# Reading the interface between an antibody Fv and YjaB

Target, the putative N-acetyltransferase YjaB from Pseudomonadota: MIREYKTEDTDALIAIWDNAEPLAHPFLSDDVRNQVRRDTANIYLPNAETWVLENEGAPVGFIAMIGTEIGGLFLAPSEQGKGMGRKMVDHIVAIKGPLTVEVFKDNKIGLPFYERYGFVIIGEGVFDASGDETFKMAMPAS

Starting antibody Fv: VH: EVQLQQSGPELEKPGASVKISCMASGYNFTNYAMNWVKQSNGKSLEWIGNIGPGNGDARYNQKFKDKATLTVDKSSSTAYMQLKSLTSEDSAVYYCARKVGVIIGGRPFKYWGQGTSVTVSS VL: DIVMTQSPATLSVTPGDRVSLSCRASQSLYGYPHWYQQKSHESPRLLIKYKDDDDIPSRFSGSGSGSDFTLSINSVEPEDVGVYYCQNTDVYPYTFGSGTKLEIK

The predicted pose of the binder on its target:
Amino acid sequence: MIREYKTEDTDALIAIWDNAEPLAHPFLSDDVRNQVRRDTANIYLPNAETWVLENEGAPVGFIAMIGTEIGGLFLAPSEQGKGMGRKMVDHIVAIKGPLTVEVFKDNKIGLPFYERYGFVIIGEGVFDASGDETFKMAMPAS
Amino acid sequence: EVQLQQSGPELEKPGASVKISCMASGYNFTNYAMNWVKQSNGKSLEWIGNIGPGNGDARYNQKFKDKATLTVDKSSSTAYMQLKSLTSEDSAVYYCARKVGVIIGGRPFKYWGQGTSVTVSS
Amino acid sequence: DIVMTQSPATLSVTPGDRVSLSCRASQSLYGYPHWYQQKSHESPRLLIKYKDDDDIPSRFSGSGSGSDFTLSINSVEPEDVGVYYCQNTDVYPYTFGSGTKLEIK
């Protein structure tokens, strides 16, 4: 079940983030990761359009949107590889149409996921805090 | 409380150099890039570049790559911008600015210094 | 470089008017441009509210997508006098529009 974020979800979503983020971004330093964690909890979740994936009444994933850009997509590691990421992106596409996302080049989980979903690389970027390189990706217009 | 405190006004002659400081407080300086912005004639805003104080890597708008040099001093939480070979076109107000948060993607500048006026006299 | 074109250059209004400030990007943006207000002798101020910081009045709202964006003020107040800028942060170099000056008749 996919539903809208509520303020009481924050601790559960940060727990999901804590378990998933280091697997996707092992190249980030602990200092940068901790700052991203704080900013995710205090800035982005309260202000993004965030949708929560539930399993048996408990949050197991979320997708945070800034306009039509995916700001973050995270699943509990136990729920990865089960098509749940696709379900969350499908839900947002049904509401917003074509999406964009910026993904670290070295993200061995996220980059293959977005490519398989049908996102194409349309540019490159840099994560200012760490200097790590990124791809800018977009869904083709229908 | 995040604060960016810039050095005071500068009056210089053509051909000189100037170094502007931006002292940061209220956050972990090494986790955020520092951006620099030029405002000409009280109106036009131009992004000069940014510098990652953790890694020290600077990135420049091509227009400014031969004019500006960005550096940091981590021990004092201070970013610097040096402008060289000054001309009257360099007369402007210069700002340091930091993004709202450390998240991937295009994010706005939430925190701004008060600005440093540079005047290049003939 | 992405050119951000703002119109009108100057907007003279009466308090209580509903106004719209236009910003057009020279190519479609992947994200959303950011809006700043600059009052006389002040630094630019980010207009979009974030939870834990400032008192951005609810009368300000941003809209649009692709290459056409609007900042709306649904009931202008005298303190809104200033210059409004849009900014691209999708790609380097980051670029700003030339600004719209809002003034009271």
């Amino acid at each position: 079940m996919i539903r809208e974020y509520k303020t009481e979800d924050t601790d559960a979503l940060i727990a999901i983030w804590d378990n998933a983020e280091p697997l996707a971004h092992p190249f980030l330093s602990d200092d940068v990761r901790n700052q991203v964690r704080r900013d995710t909890a205090n800035i982005y979740l309260p202000n993004a359009e965030t949708w929560v994936l539930e399993n048996e009444g408990a949050p197991v994933g979320f997708i945070a949107m800034i306009g039509t850009e995916i700001g973050g997509l995270f699943l509990a590691p136990s729920e990865q590889g089960k098509g749940m990421g696709r379900k969350m992106v499908d839900h947002i596409v049904a509401i917003k149409g074509p999406l964009t996302v910026e993904v670290f080049k070295d993200n061995k989980i996220g980059l293959p996921f977005y490519e398989r979903y049908g996102f194409v690389i349309i540019g490159e970027g840099v994560f200012d805090a760490s200097g790590d390189e990124t791809f800018k990706m977009a869904m083709p217009a229908s | 409380e995040v604060q960016l405190q810039q050095s005071g006004p500068e009056l210089e002659k053509p051909g000189a150099s100037v170094k502007i400081s931006c002292m940061a407080s209220g956050y972990n300086f090494t986790n955020y890039a520092m951006n620099w912005v030029k405002q000409s004639n009280g109106k036009s805003l131009e992004w000069i570049g940014n510098i990652g104080p953790g890694n020290g890597d600077a990135r420049y708008n091509q227009k400014f790559k031969d004019k500006a040099t960005l550096t940091v001093d981590k021990s004092s939480s201070t970013a610097y911008m040096q402008l060289k070979s000054l001309t009257s076109e360099d007369s402007a107000v210069y700002y340091c600015a930091r993004k709202v948060g450390v998240i991937i993607g295009g994010r706005p500048f939430k925190y701004w210094g008060q600005g440093t006026s540079v005047t290049v006299s003939s | 470089d992405i050119v951000m074109t703002q119109s009108p250059a100057t907007l003279s209004v009466t308090p209580g008017d509903r106004v719209s400030l236009s910003c057009r990007a020279s190519q479609s943006l992947y994200g959303y441009p950011h809006w700043y207000q600059q009052k006389s002798h002040e630094s630019p101020r980010l207009l979009i509210k974030y939870k834990d910081d400032d008192d951005i009045p609810s009368r300000f709202s941003g809209s649009g997508s692709g290459s056409d964006f609007t900042l709306s003020i649904n009931s202008v107040e005298p303190e809104d006098v200033g210059v409004y800028y849009c900014q691209n942060t999708d790609v380097y170099p980051y670029t700003f529009g030339s600004g719209t000056k809002l003034e009271i008749k």

At the site, the heavy-chain loop CDR-H3 reaches from helical Gln35, Val36, Asp39 and Tyr44 to strand residues Glu102, Phe104 and Phe127. Other loops meet Asn47, Thr100, Asp128 and Lys136.

H: and L: mark the antibody's heavy and light chains, each numbered sequentially; unprefixed residues are the target's. Every structure and binding effect here is computed, not measured.

## Around Tyr44 and Glu69

Step 1. Do H:Asn55Glu, H:Ile103Arg and L:Tyr50Leu together weaken or strengthen binding?

Prediction: They weaken it. In CDR-H3, H:Arg103 still meets Tyr44 and adds a hydrogen bond to Gly71's backbone. But H:Glu55 in CDR-H2 loses the bond to Ser130's backbone, and L:Leu50 in CDR-L2 lets go of Ile43. Those losses may outweigh the gain, and the starting design stays.

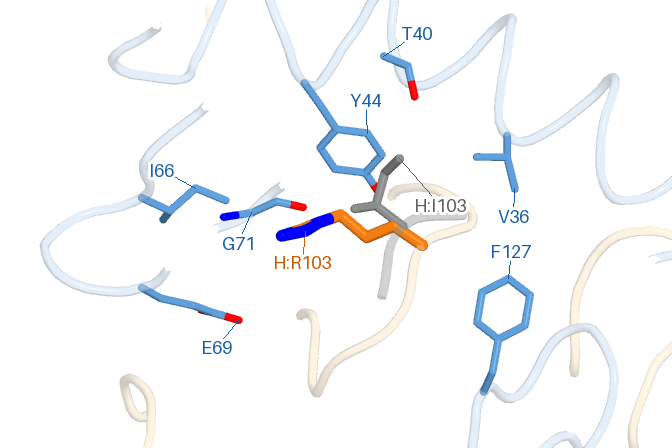
H:Ile103Arg near Tyr44 and Gly71, with the old side chain gray, the new one orange and target residues blue. The close-ups each come from a single predicted structure, whose polar contacts are dashed; the text counts only contacts that most of the models share.

Step 2. Is L:Gly31Tyr with L:Tyr94Trp a gain or a loss for binding, in your view?

Prediction: Seemingly a wash. In CDR-L1, L:Tyr31 lies against Glu69, which glycine only grazed, and hydrogen-bonds to Glu102. In CDR-L3, L:Trp94 remains at the fringe of Asp128. Lost contacts with Val103 and Lys136 elsewhere may offset the additions. Neither swap is kept.

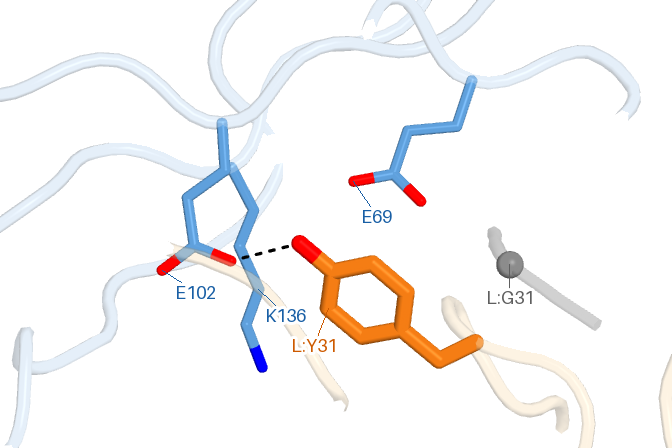
L:Gly31Tyr beside Glu69, Glu102 and Lys136.

## Along CDR-H3

Step 3. True or false: H:Ala33Pro with H:Ile104Val makes a weaker binder.

Prediction: True, much weaker, with no reliable placement on the target. H:Ala33 in CDR-H1 had touched Asp128, while H:Ile104 in CDR-H3 nestled among Glu102, Val103, Phe104, Phe127 and Thr134. Valine may underfill that partly aromatic pocket, or proline may distort its loop.

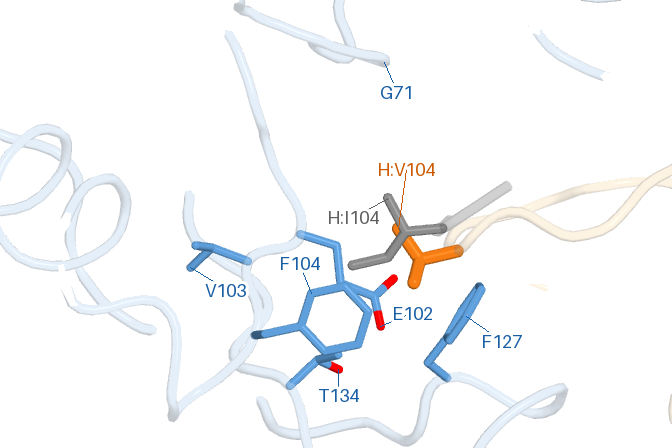
H:Ile104Val among Glu102, Phe104, Phe127 and Thr134.

Step 4. Would a variant with H:Val102Pro, H:Gly106His and L:Tyr94Leu bind better or worse than the best design so far?

Prediction: Far worse, and its position is uncertain. H:Val102 had rested on Gln35, Val36 and Phe127, with its backbone hydrogen-bonded to Asp39. Proline has no backbone NH to donate, a plausible cause. H:Gly106 and L:Tyr94 had only brushed the target, though replacing glycine can also strain a loop.

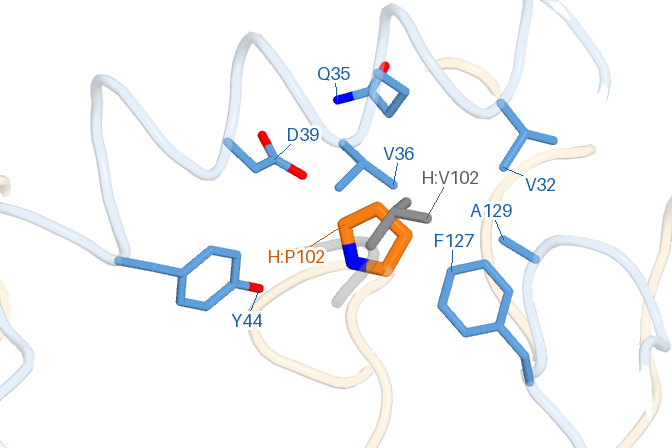
H:Val102Pro near Gln35, Val36, Asp39 and Phe127.

Step 5. Classify binding after H:Lys99Ala and H:Val102Pro as increased, decreased or unchanged.

Prediction: Greatly decreased, again without a dependable pose. Alanine cannot make the salt bridge that H:Lys99, at the base of CDR-H3, made with Asp128. Proline's recurrence makes it the stronger suspect, but it is never tested alone.

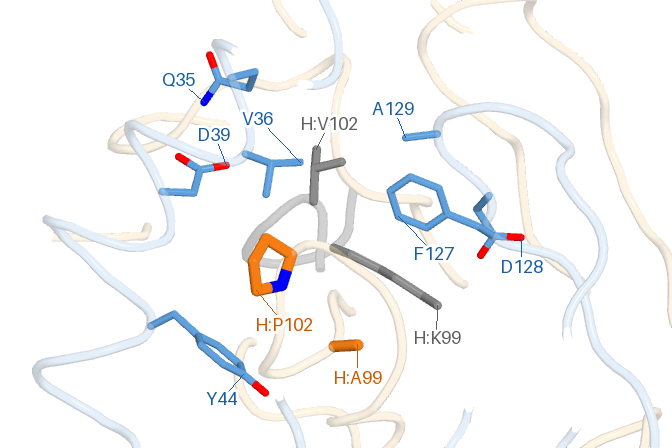
H:Val102Pro and H:Lys99Ala with Val36, Asp39 and Asp128.

Step 6. Do H:Gly101Ser and L:Lys49Glu weaken or strengthen binding?

Prediction: They strengthen it. H:Ser101 settles against Asp39, which glycine hardly reached, and H:Ile103 joins it there, although the loop sheds contacts with Phe127, Val103 and Thr134. The framework residue L:Glu49 has no stable partner, where lysine skimmed Asn47. A small polar side chain may seat CDR-H3 better on the helix. Both swaps enter the best design so far.

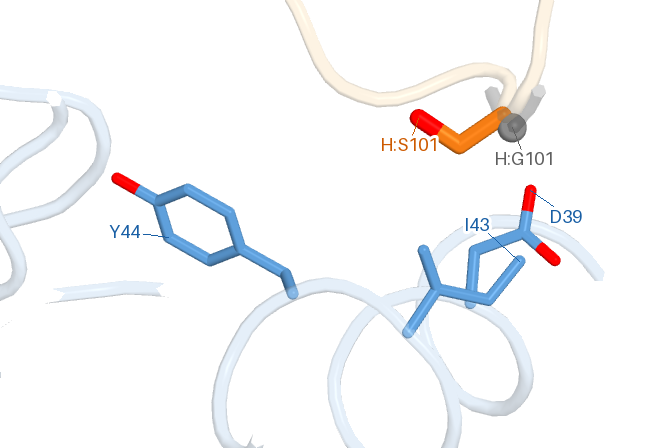
H:Gly101Ser facing Asp39, Ile43 and Tyr44.

## Around Asn47 and Gln35

Step 7. Would you call H:Arg59Phe with L:Lys51Leu a gain or a loss for binding?

Prediction: Seemingly a large loss. H:Phe59 in CDR-H2 retains Val126, and L:Leu51 in CDR-L2 spreads from Asn47 onto Tyr44, Ala48 and Ile66, while H:Ile103 leaves Thr40. These contacts do not explain such a drop. Removing two positive charges near an acidic surface might contribute.

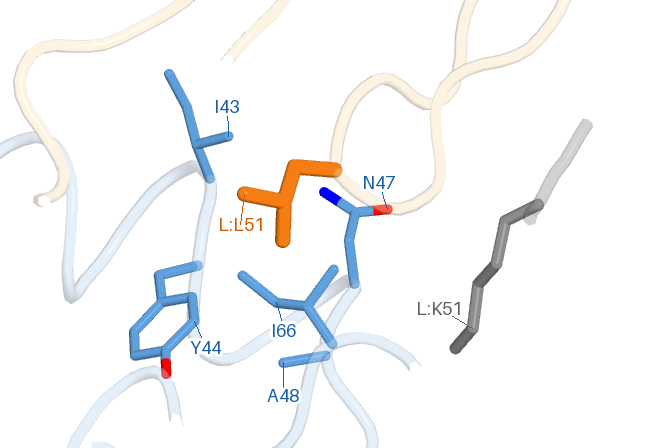
L:Lys51Leu near Tyr44, Asn47, Ala48 and Ile66, with the old binder laid onto the new pose.

Step 8. True or false: H:Val102Asn with L:Tyr50Gln makes a weaker binder.

Prediction: True, it becomes weaker. H:Asn102 preserves the backbone bond to Asp39 and reaches Phe127, but gives up Gln35 and Ala129. L:Gln50 scarcely meets Asn47, whereas tyrosine covered both Asn47 and Ile66. Polar amides probably replace this nonpolar packing poorly.

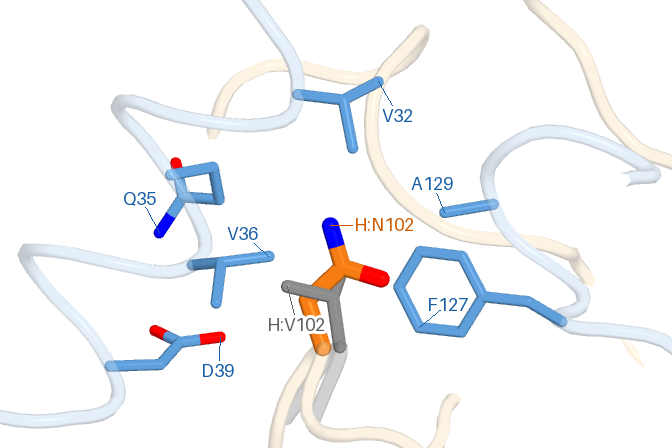
H:Val102Asn among Gln35, Val36, Asp39 and Phe127.

## CDR-H1, CDR-L1 and the loops between

Step 9. Would H:Tyr32Phe with L:Tyr30Phe bind better or worse than the best design so far?

Prediction: Better. Each swap removes a hydroxyl. In CDR-H1, H:Phe32 stays against Gln35 but forfeits hydrogen bonds to it and Asp39. In CDR-L1, L:Phe30 loses a backbone bond to Thr100 but adds packing on Thr100, Val101 and Met137 to that on Ile122 and Lys136. This largely nonpolar patch may prefer a plain ring. Both swaps carry forward.

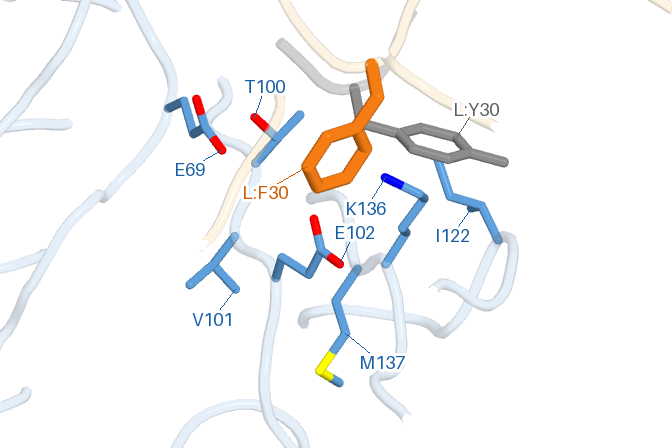
L:Tyr30Phe against Thr100, Val101, Ile122, Lys136 and Met137.

Step 10. Is binding increased, decreased or unchanged by H:Asn28Thr, H:Val102Leu and H:Gly105Ala?

Prediction: Decreased. H:Thr28 in CDR-H1 loses a faint touch on Gln35. In CDR-H3, H:Leu102 keeps valine's partners and adds Phe127, H:Ala105 leans on Glu69, and H:Arg107 gains a salt bridge to Glu102. The contacts leave the decline unexplained; the bulkier residues may strain the loop.

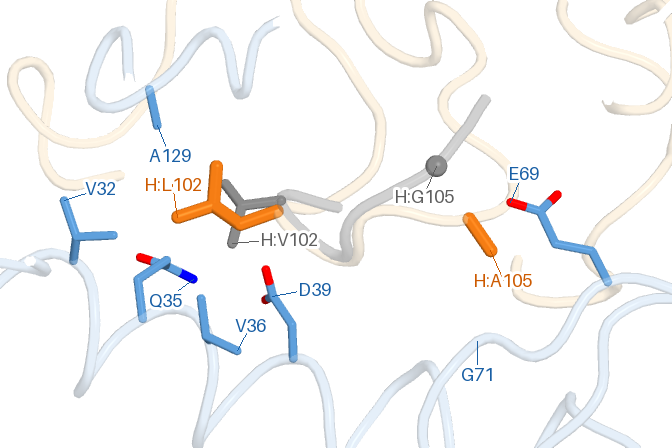
H:Val102Leu and H:Gly105Ala with Gln35, Val36, Asp39 and Glu69.

Step 11. Do H:Phe32Leu and L:Tyr92Ser weaken or strengthen binding?

Prediction: They weaken it sharply, leaving no trustworthy pose. H:Phe32 had lain against Gln35, and L:Tyr92 in CDR-L3 had covered Val126 and hydrogen-bonded to Asp128. Serine is probably too short for that role, though either missing ring could be responsible.

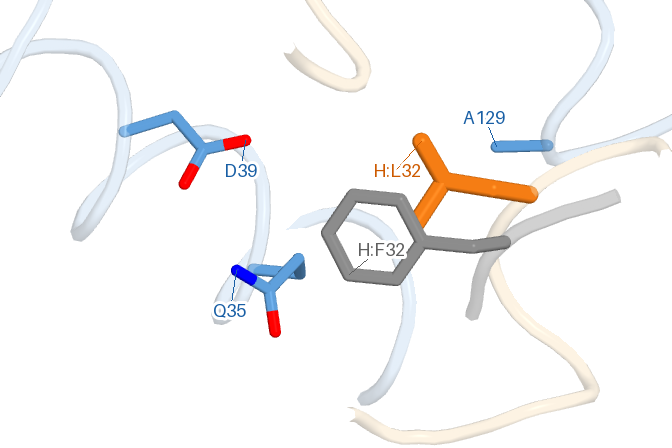
H:Phe32Leu near Gln35, Asp39 and Ala129.

Step 12. In your view, is H:Ile103Leu with L:Phe30Leu a gain or a loss for binding?

Prediction: Seemingly neither. H:Leu103 holds Asp39 and Tyr44 but drops Thr40, while L:Leu30 retains only Thr100 and Lys136. Both remain hydrophobic, which may be enough, so the phenyl ring's wider reach seems dispensable. The best design so far stands.

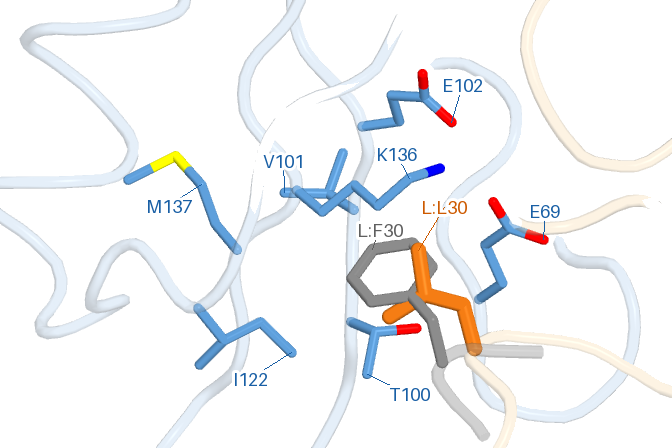
L:Phe30Leu beside Thr100, Ile122, Lys136 and Met137.

Step 13. True or false: H:Val102Arg with H:Ile104Phe makes a weaker binder.

Prediction: True, far weaker, and no convincing complex forms. Valine had fitted against Gln35, Val36 and Ala129, and isoleucine against Glu102, Phe104 and Phe127. A long charged chain and a rigid ring may overcrowd these spaces.

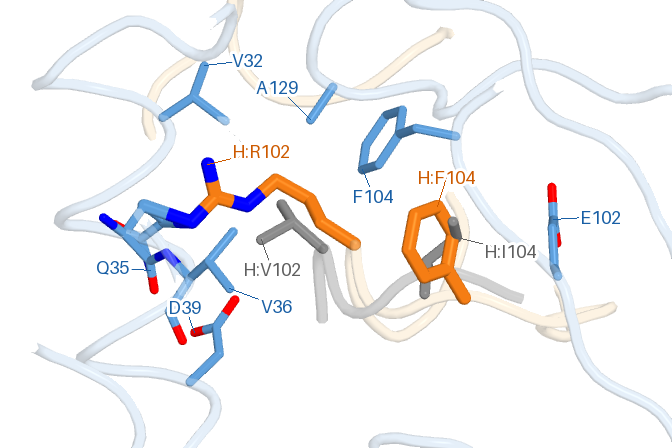
H:Ile104Phe and H:Val102Arg with Gln35, Val36, Glu102 and Phe104.

## From Lys136 to the Asp128 loop

Step 14. Would H:Ser101Gly with L:Asp90Lys bind better or worse than the best design so far?

Prediction: Worse. L:Lys90 in CDR-L3 keeps the backbone bond to Lys136 and gains a salt bridge to Glu69. However, H:Gly101 barely reaches Asp39, and H:Ile103 slips off Asp39 and Thr40. This fits the idea that serine seats the loop, though lysine beside Lys136 could also be costly.

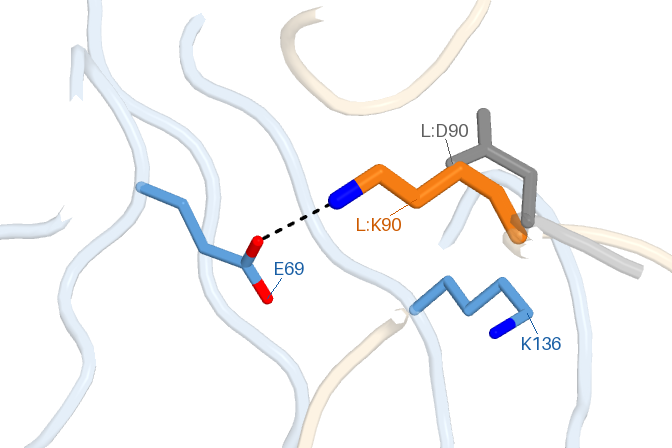
L:Asp90Lys near Glu69 and Lys136.

Step 15. Classify binding after H:Asn31Phe, H:Gly52Leu and L:Asp52Asn as increased, decreased or unchanged.

Prediction: Increased. In CDR-H1, H:Phe31 trades hydrogen bonds with Asp31 and Gln35 for packing on Asp31, Val32, Gln35 and Ala129, plus a backbone-to-backbone bond with Ala129. H:Leu52 in CDR-H2 reaches Asp128, which glycine did not, while position L:52 in CDR-L2 stays out of contact. Added packing may outweigh the loss of H:Lys99's salt bridge and of L:Phe30's contacts with Val101 and Ile122. All three swaps are kept.

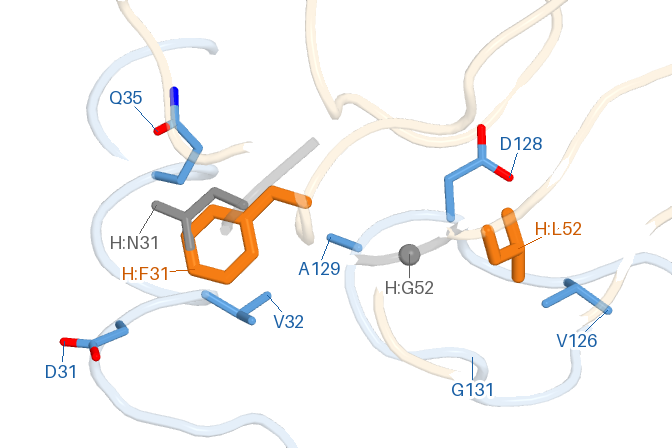
H:Asn31Phe and H:Gly52Leu with Val32, Gln35, Asp128 and Ala129.

## What YjaB wants from a binder

The overall best design comes from step 15: VH: EVQLQQSGPELEKPGASVKISCMASGYNFTFFAMNWVKQSNGKSLEWIGNILPGNGDARYNQKFKDKATLTVDKSSSTAYMQLKSLTSEDSAVYYCARKVSVIIGGRPFKYWGQGTSVTVSS VL: DIVMTQSPATLSVTPGDRVSLSCRASQSLFGYPHWYQQKSHESPRLLIEYKNDDDIPSRFSGSGSGSDFTLSINSVEPEDVGVYYCQNTDVYPYTFGSGTKLEIK

It combines H:Asn31Phe, H:Tyr32Phe, H:Gly52Leu, H:Gly101Ser, L:Tyr30Phe, L:Lys49Glu and L:Asp52Asn. Its modelled interface is confident, and it is predicted to bind far better than the start.

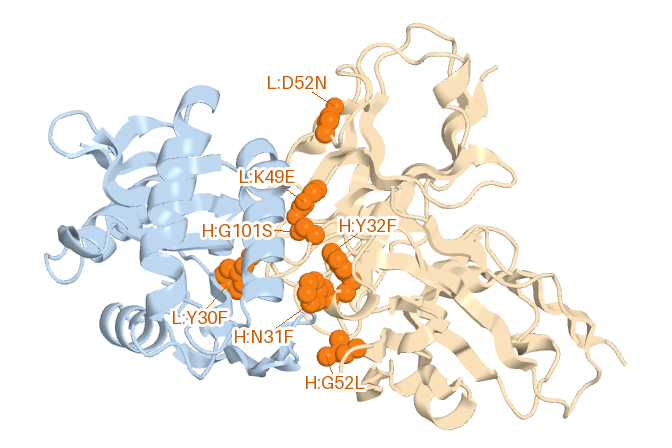
The final complex, with the target pale blue, the binder pale orange and side chains that differ from the start as orange spheres.

Because the swaps come in groups, each preference is an inference. The predictions favor a CDR-H3 with small, polar serine at H:101 and valine at H:102, whose backbone bonds to Asp39. They favor isoleucine or leucine at H:103 against Tyr44, and isoleucine at H:104 against Phe104 and Phe127. H:Arg107 supplies a positive charge for Glu69.

Around that core, they favor phenylalanine at H:31 and H:32, leucine at H:52 over Asp128, and a hydrophobic residue at L:30 by Thr100. Near Asn47 and Ile66, they favor L:Tyr50 and L:Lys51, with L:Glu49 also making contact in the final model.

The predictions argue against proline, polar or larger residues at H:102, resizing H:104, and stripping the rings from H:32 and L:92 together. They also warn against chasing extra salt bridges or contacts at the expense of CDR-H3's fit.